Reshaping a minibinder against plant adenosylhomocysteinase

The surface covered by this binder was a short helix and the loop after it, on adenosylhomocysteinase from flowering plants. It offered mostly nonpolar side chains, with a glutamine and a glutamate toward one end. Nothing was measured at the bench: all structures and outcomes here came from a prediction model.

Target: MRATDVMIAGKVGVVCGYGDVGKGCAAALKQAGARVIVTEIDPICALQALMEGIPVLTLEDVVSEVDIFVTTTGNKDIIMVEHMKKMKNNAIVCNIGHFDNEIDMHGLETYPGIKRITIKPQTDRWVFPETNTGIIVLAEGRLMNLGCATGHPSFVMSCSFTNQV

Starting binder, 75 residues in four helices: SRERLLRKAKRMLKYYEDDGDDDDDDERKFKRYLRKIIRYLEQGDGEAAYRQYQKMAANGGERFVQRFNDYERSQ

Co-folded model of the target and the binder:
């Protein structure tokens, strides 16, 4: 039996966007045992999530309570550095959308006093000087090269490596 | 898509209409909200449909949101 989903189980995950990619990511997180929240600005996609029993909230409302952040929107700067500084210690941030710029990496890289600690290839912990809390950014915020954009087991395995720290 | 969402909403309304507890005040209110959501979706007004959902959730709370979950489990 595989016990690799233990890292995700019981965690709170936010999926930014509820298009085809977002739906796949949400399903994968739910299958791994996470509680899923969606952020979505398109009213049709938001209603699709709500009618499936998935809460739709704003990133700002939930940022301090979320363990795993996944962008799936294809839009620039969905997760800003102002969100990242408010995240829980060791929250995981990753991008599964269509473009490499959904996470505000420029804002993070230029944040005064920020420290970057490479835990392993493609996995960095960024530590904010005011709080000494750090967030974990996968693939430098770039689109993760998963087998498909639907949140397959390789995405779950990518999220599981944080237990190795 | 809007069309897939609209078809699902209409099936849900029919499910609750056929289940037939017209004496349940909460079910009547839920169906009224659902009919308005459907009407806005038919008009192509996803924003108004979403606001109607928000109004339903604010006025009826988890009881009305639970009706969506109940339908999902029944399918």
């Amino acid at each position: 039996m595989r016990a690799t989903d233990v890292m995700i189980a019981g965690k709170v995950g936010v999926v930014c966007g509820y298009g085809d990619v977002g739906k796949g990511c949400a399903a994968a997180l739910k299958q791994a045992g996470a509680r899923v929240i969606v952020t979505e600005i398109d009213p049709i996609c938001a209603l699709q999530a709500l009618m499936e029993g998935i809460p739709v909230l704003t990133l700002e409302d939930v940022v301090s309570e979320v363990d795993i952040f996944v962008t799936t929107t294809g839009n620039k700067d969905i997760i800003m550095v102002e969100h990242m500084k408010k995240m829980k210690n060791n929250a995981i941030v990753c991008n599964i959308g269509h473009f490499d710029n959904e996470i505000d990496m420029h804002g993070l890289e230029t944040y005064p006093g920020i420290k970057r600690i490479t835990i392993k290839p493609q996995t960095d912990r960024w530590v904010f000087p005011e709080t000494n809390t750090g967030i974990i950014v996968l693939a430098e915020g770039r689109l993760m090269n998963l087998g498909c954009a639907t949140g397959h087991p390789s995405f779950v395995m990518s999220c599981s490596f944080t237990n190795q720290v | 898509s809007r069309e897939r969402l609209l078809r699902k909403a209409k099936r849900m309304l029919k499910y609750y209409e056929d289940d037939g507890d017209d004496d349940d005040d909460d079910e009547r209110k839920f169906k009224r909200y659902l009919r308005k959501i459907i009407r806005y979706l038919e008009q192509g007004d996803g924003e108004a449909a979403y606001r109607q959902y928000q109004k339903m959730a604010a006025n009826g709370g988890e009881r009305f949101v639970q009706r969506f979950n109940d339908y999902e489990r029944s399918q």

Binder helices 1, 3 and 4 lay against the target stretch from Pro43 to Glu52. Each variant was made from, and compared with, the best design so far, called the template. Throughout, mutated residues belong to the binder and the residues they touch to the target.

In Ala9Val/Leu34Glu/Glu72Ser, the original Ala9 and Leu34 (helices 1 and 2) grazed Met51, while Glu72 (helix 4) rested against Glu52. Grafting these mutations onto the template greatly loosened its predicted grip. No reliable pose emerged, although placing a charge at a hydrophobic helix position may have disturbed the fold.

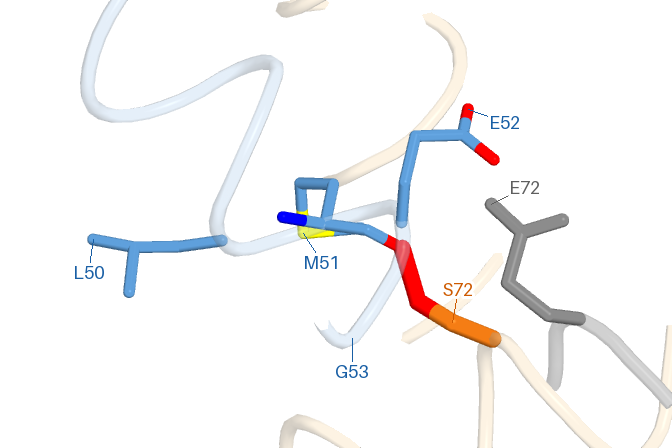
Glu72Ser near target Leu50, Met51, Glu52 and Gly53, with the old side chain gray, the new one orange and target residues blue. Only one of the repeated predictions is pictured each time, with dashes for its possible hydrogen bonds; the text goes by what most predictions agree on, which may be fewer bonds.

Ala9Leu/Glu27Val/Glu47Asp revisited Ala9 and replaced Glu27, which had no steady contact, and Glu47, which brushed Pro43. By the model's reckoning, this variant was a stronger binder, and it became the template. Leu9 packed on Met51, while the other two positions changed little in their contacts. Binder Lys8, Phe68 and Asn69 also gained contacts with Met51, Leu50 and Gly53, respectively. Leucine's longer reach was the likeliest cause, though it was not tested alone.

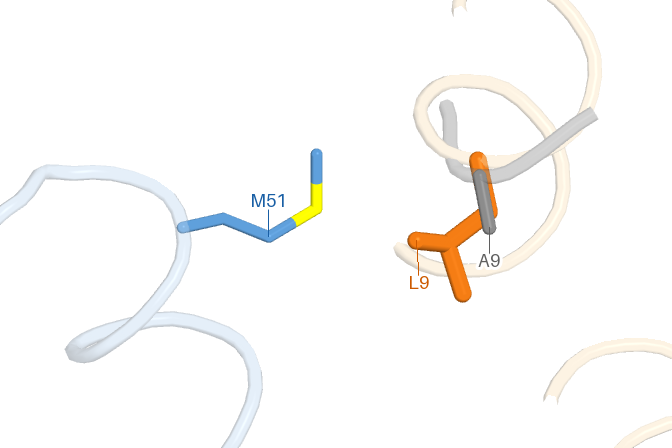
Ala9Leu beside target Met51.

Phe68Met/Asn69Tyr altered helix 4, where Phe68 lay on Leu50 and Met51, and Asn69 on Gly53. Predicted binding went down. Tyr69 still met Gly53, but Met68 kept only Met51. The lost Leu50 contact or tyrosine's bulk could have been responsible.

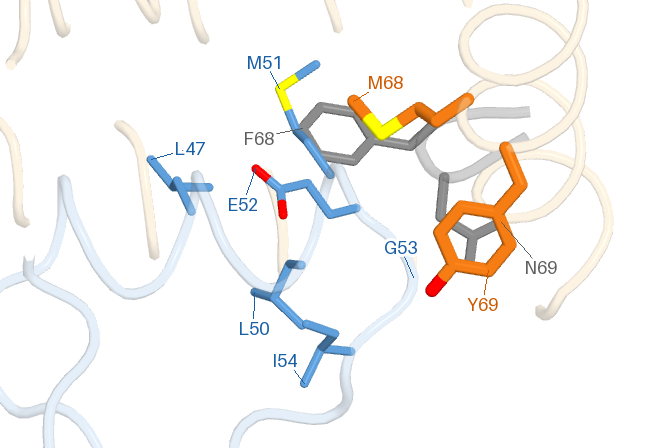
Asn69Tyr/Phe68Met near target Leu47 and Leu50 through Ile54.

Gly46Asn/Phe68His/Asn69Lys changed the same pair, along with Gly46 in helix 3, which barely reached Pro43 and Ile44. According to the prediction, it bound better, and it was carried forward. Asn46 packed on both residues, Lys69 hydrogen-bonded to the Glu52 backbone, and binder Tyr53 reached Met51. His68 made no steady contact and binder Leu5 left Gln48, so the gains apparently outweighed these losses, and an aromatic contact at 68 seemed dispensable.

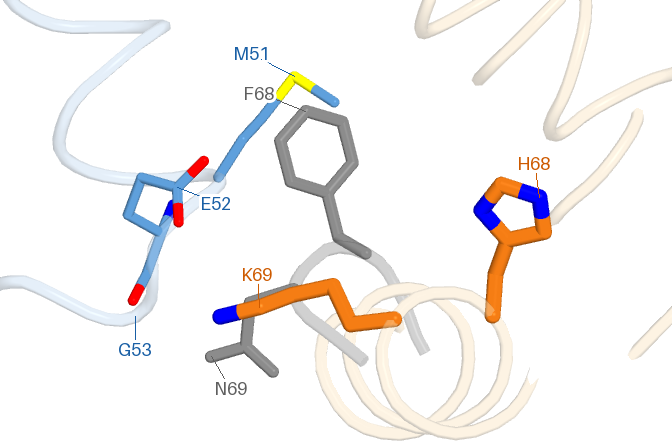
Asn69Lys/Phe68His near target Met51, Glu52 and Gly53, with the old binder laid onto the new pose.

Lys8Arg/Asn46Phe/Tyr50Trp enlarged three interface residues. Lys8 had touched Met51 and formed a salt bridge with Glu52, Asn46 had covered Pro43 and Ile44, and Tyr50 had spanned Pro43, Ala46, Leu47 and Leu50. The variant's affinity was estimated to be far lower than the template's. The model could not place it confidently, perhaps because two larger rings crowded the surface around Pro43.

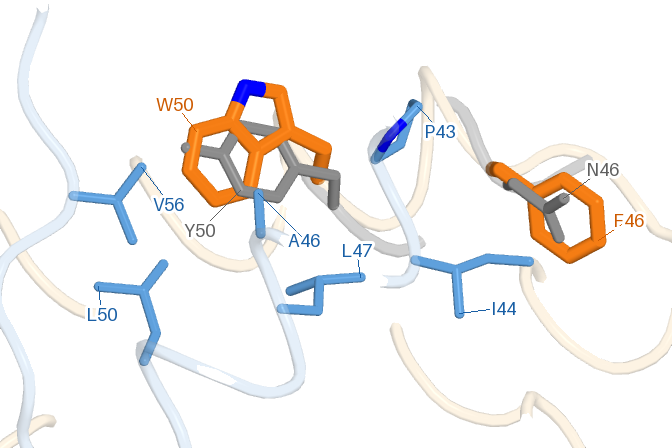
Tyr50Trp/Asn46Phe near target Pro43, Ile44, Ala46, Leu47, Leu50 and Val56.

Tyr53Met/Lys69Arg replaced a helix 3 ring lying across Leu47, Leu50 and Met51, and the lysine bonded to the Glu52 backbone. These mutations sharply weakened the modelled grip and left no trustworthy pose. Flexible methionine may have been a poor substitute for a flat ring, but arginine's part could not be separated.

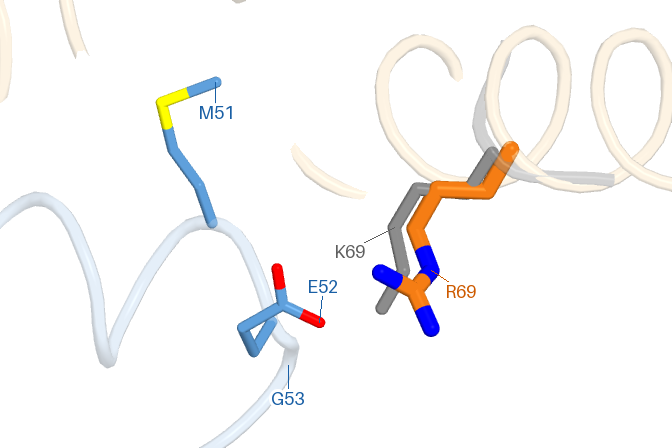
Lys69Arg near target Met51, Glu52 and Gly53, with the variant laid onto the earlier pose.

In Leu5Phe/Leu9Ile/Lys69Phe, Leu5 of helix 1 had contacted Ile44, Leu47 and Met51, Leu9 had contacted Met51, and Lys69 had supplied its hydrogen bond. The model judged this a much weaker binder, with no dependable pose. Phenylalanine cannot donate a side-chain hydrogen bond, and the two leucine replacements may have fitted poorly despite remaining hydrophobic.

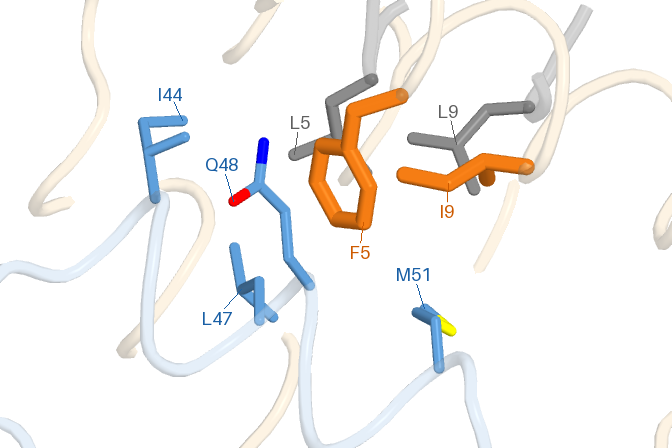
Leu5Phe/Leu9Ile near target Ile44, Leu47, Gln48 and Met51.

Asn46Asp/Tyr53Met changed the amide over Pro43 and Ile44 and the ring over Leu47, Leu50 and Met51. Computed binding fell steeply. Both new residues kept those partners; binder Met12 and Val65 gained Met51, and binder Arg2 lost Ile44. The contacts did not explain the drop, though a charge against nonpolar side chains is generally costly.

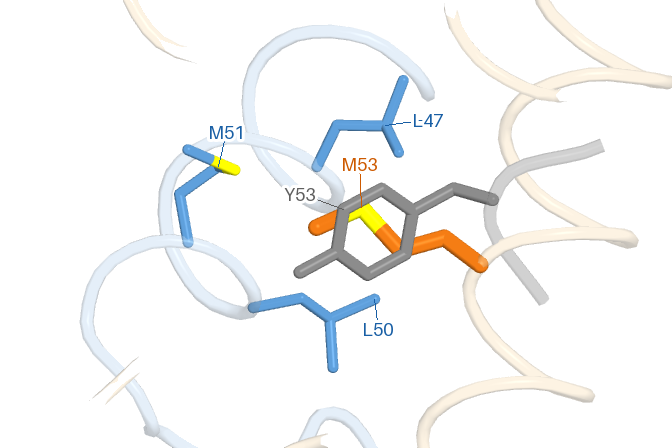
Tyr53Met beside target Leu47, Leu50 and Met51.

Ser1Gly/Leu9His replaced the terminal serine, which skimmed Ile44 and Gln48, and the leucine on Met51. It was predicted to bind far worse, and no convincing pose was found. Polar histidine probably suited the greasy methionine less well than leucine did.

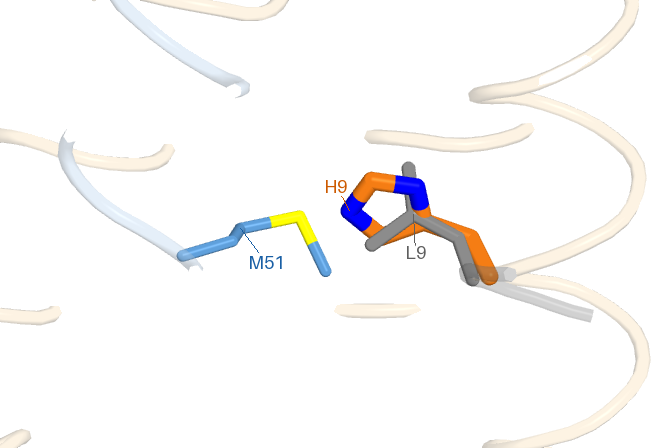
Leu9His beside target Met51, with the variant laid onto the earlier pose.

Val65Ile/Lys69Asn returned to helix 4, where Val65 only grazed Met51 and Lys69 bonded to the Glu52 backbone. Its estimated affinity was higher, and it became the template. Ile65 packed on Met51, and Asn69 hydrogen-bonded to that residue's backbone. Binder Met12 also settled on Met51, and Leu5 regained Gln48. An extra carbon and a shorter hydrogen-bond donor plausibly closed the binder more snugly around the methionine.

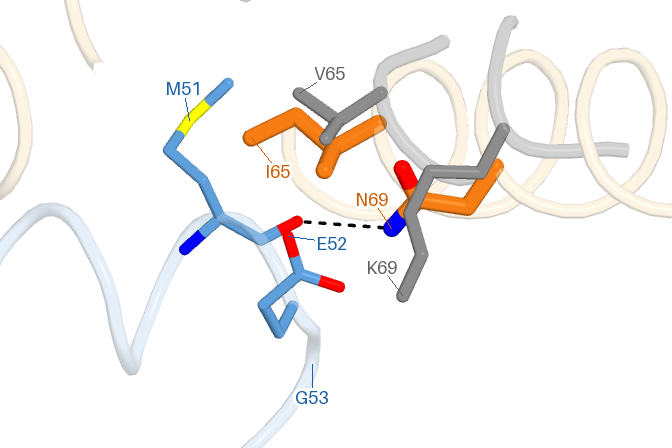
Lys69Asn/Val65Ile near target Met51, Glu52 and Gly53.

Leu41Met/Tyr50Trp/Glu62Ile combined the broadly packed Tyr50 with two fringe positions: Leu41 brushed Ile44 and Leu47, and Glu62 brushed Leu50. Introducing them greatly reduced the predicted hold on the target. As with the earlier Trp50 variant, no reliable pose formed, which cast suspicion on tryptophan's size without isolating it.

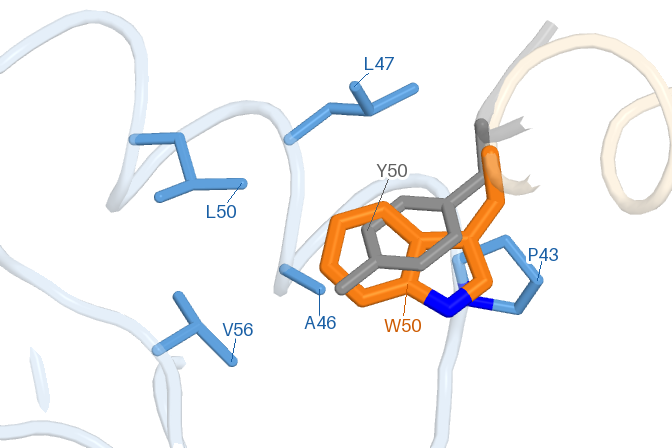
Tyr50Trp near target Pro43, Ala46, Leu47, Leu50 and Val56.

Asn46Phe/Ile65Met replaced the residues resting on Pro43 and Ile44 and on Met51, respectively. By the model's reckoning, it was a far weaker binder. Yet Phe46 kept both partners, and Met65 added Leu50 to Met51. The contacts offered no explanation: touching more residues did not mean a better design.

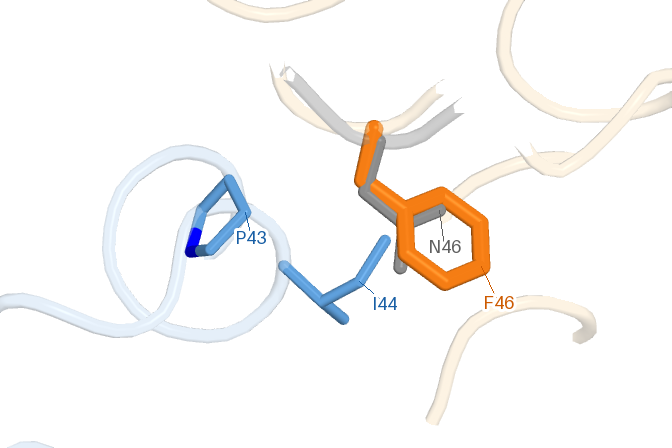
Asn46Phe beside target Pro43 and Ile44.

In Leu5Met/Tyr53Trp/Ile65Phe, Leu5 had lain on Ile44, Leu47 and Gln48, Tyr53 on Leu47 and Leu50, and Ile65 on Met51. Predicted binding dropped a long way. Met5 traded Gln48 for Met51, which Trp53 also reached but Phe65 hardly touched. Binder Met12 lost Met51, and binder Ser1 lost a backbone hydrogen bond to Gln48. The larger residues may have competed for room around the methionine.

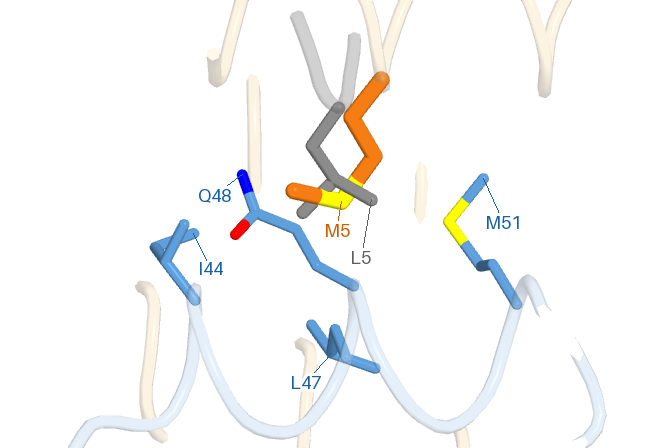
Leu5Met near target Ile44, Leu47, Gln48 and Met51.

Lys8Pro/Leu9Ala changed two neighbors in helix 1 that both packed on Met51. According to the prediction, it bound much worse. Pro8 made no steady contact and Ala9 barely reached Met51; binder Leu5 gained Met51 and binder Arg4 formed a salt bridge with Asp20. These evidently did not compensate, and proline probably distorted the helix as well.

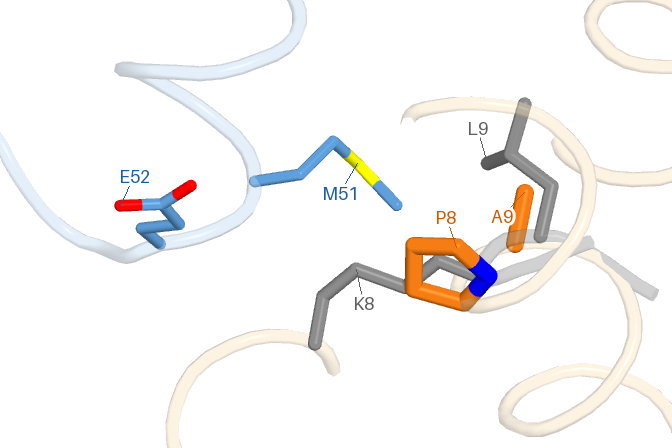
Lys8Pro/Leu9Ala near target Met51 and Glu52.

Ser1His/Leu5Trp/Asn46Trp put rings where Ser1 bonded to Gln48, Leu5 covered Ile44, Leu47 and Gln48, and Asn46 covered Pro43 and Ile44. Affinity was estimated to be far below the template's, with no credible pose. Two tryptophans converging on Ile44 may have been too bulky.

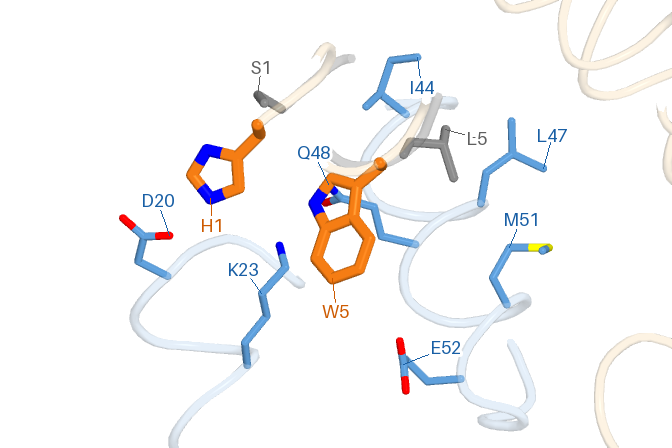
Leu5Trp/Ser1His near target Asp20, Lys23, Ile44, Leu47, Gln48, Met51 and Glu52, with the variant laid onto the earlier pose.

Leu5Ile/Tyr53Val/Ile65Phe again altered Leu5 (on Ile44, Leu47 and Gln48), Tyr53 (on Leu47 and Leu50) and Ile65 (on Met51). These mutations loosened the modelled grip, and the pose shifted. Ile5 added Met51 and Phe65 added Leu50, but Val53 kept only Leu47. Elsewhere, binder Tyr50 bonded to the Glu40 backbone and Leu9 and Leu41 gained packing, while Ser1, Met12 and Asn46 each lost a contact. The binder seemed to have resettled into a poorer fit.

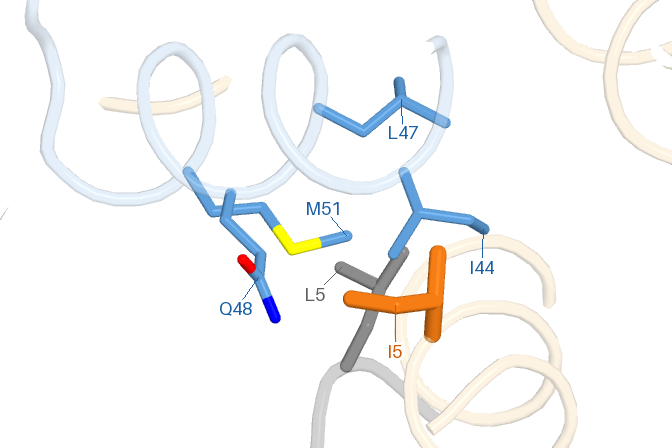
Leu5Ile near target Ile44, Leu47, Gln48 and Met51.

Ser1Gly/Tyr53Leu replaced the serine bonded to Gln48 and the ring on Leu47 and Leu50. The model rated it a much weaker binder. Leu53 kept both partners and added Met51, but Gly1 only skimmed Ile44 and Gln48. A floppier terminus, the missing ring, or both may have been the cause.

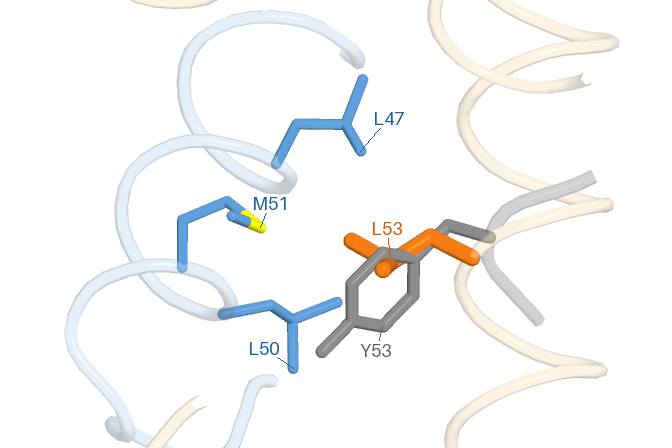
Tyr53Leu beside target Leu47, Leu50 and Met51.

The best design overall was therefore the Val65Ile/Lys69Asn variant, which had a confidently modelled interface and was predicted to bind far better than the start. It carried Ala9Leu/Glu27Val/Gly46Asn/Glu47Asp/Val65Ile/Phe68His, with position 69 back at its original asparagine.

Final sequence: SRERLLRKLKRMLKYYEDDGDDDDDDVRKFKRYLRKIIRYLEQGDNDAAYRQYQKMAANGGERFIQRHNDYERSQ

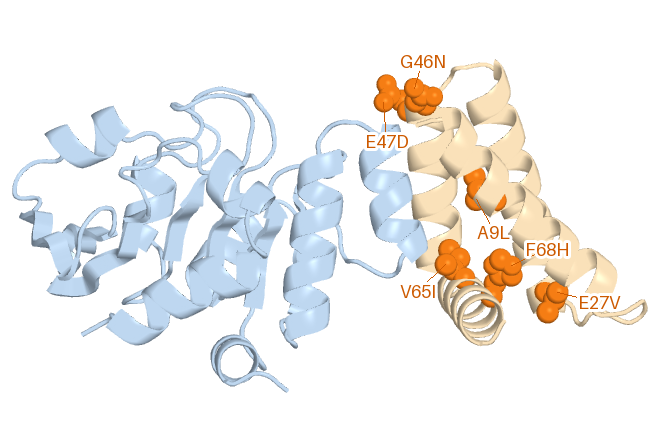
The final complex, with the target pale blue, the binder pale orange and side chains differing from the start as orange spheres.

For this target, the predictions favored surrounding its Met51 with medium-sized aliphatic groups from binder Leu9, Met12, Ile65 and the stem of Lys8, while binder Asn69 hydrogen-bonded to its backbone. They favored tyrosines at binder positions 50 and 53 over target Leu47 and Leu50, leucine at 5 against Ile44, Leu47 and Gln48, small neutral asparagine at 46 over Pro43 and Ile44, and serine at 1 bonding through its backbone to Gln48. They disfavored variants with larger rings at 5, 46, 50 or 65, any tested replacement of Tyr53 or Leu9, a negative charge at 46, or proline within helix 1. Because mutations always came in groups, these preferences remained inferences, but they consistently pointed to close fit over added bulk.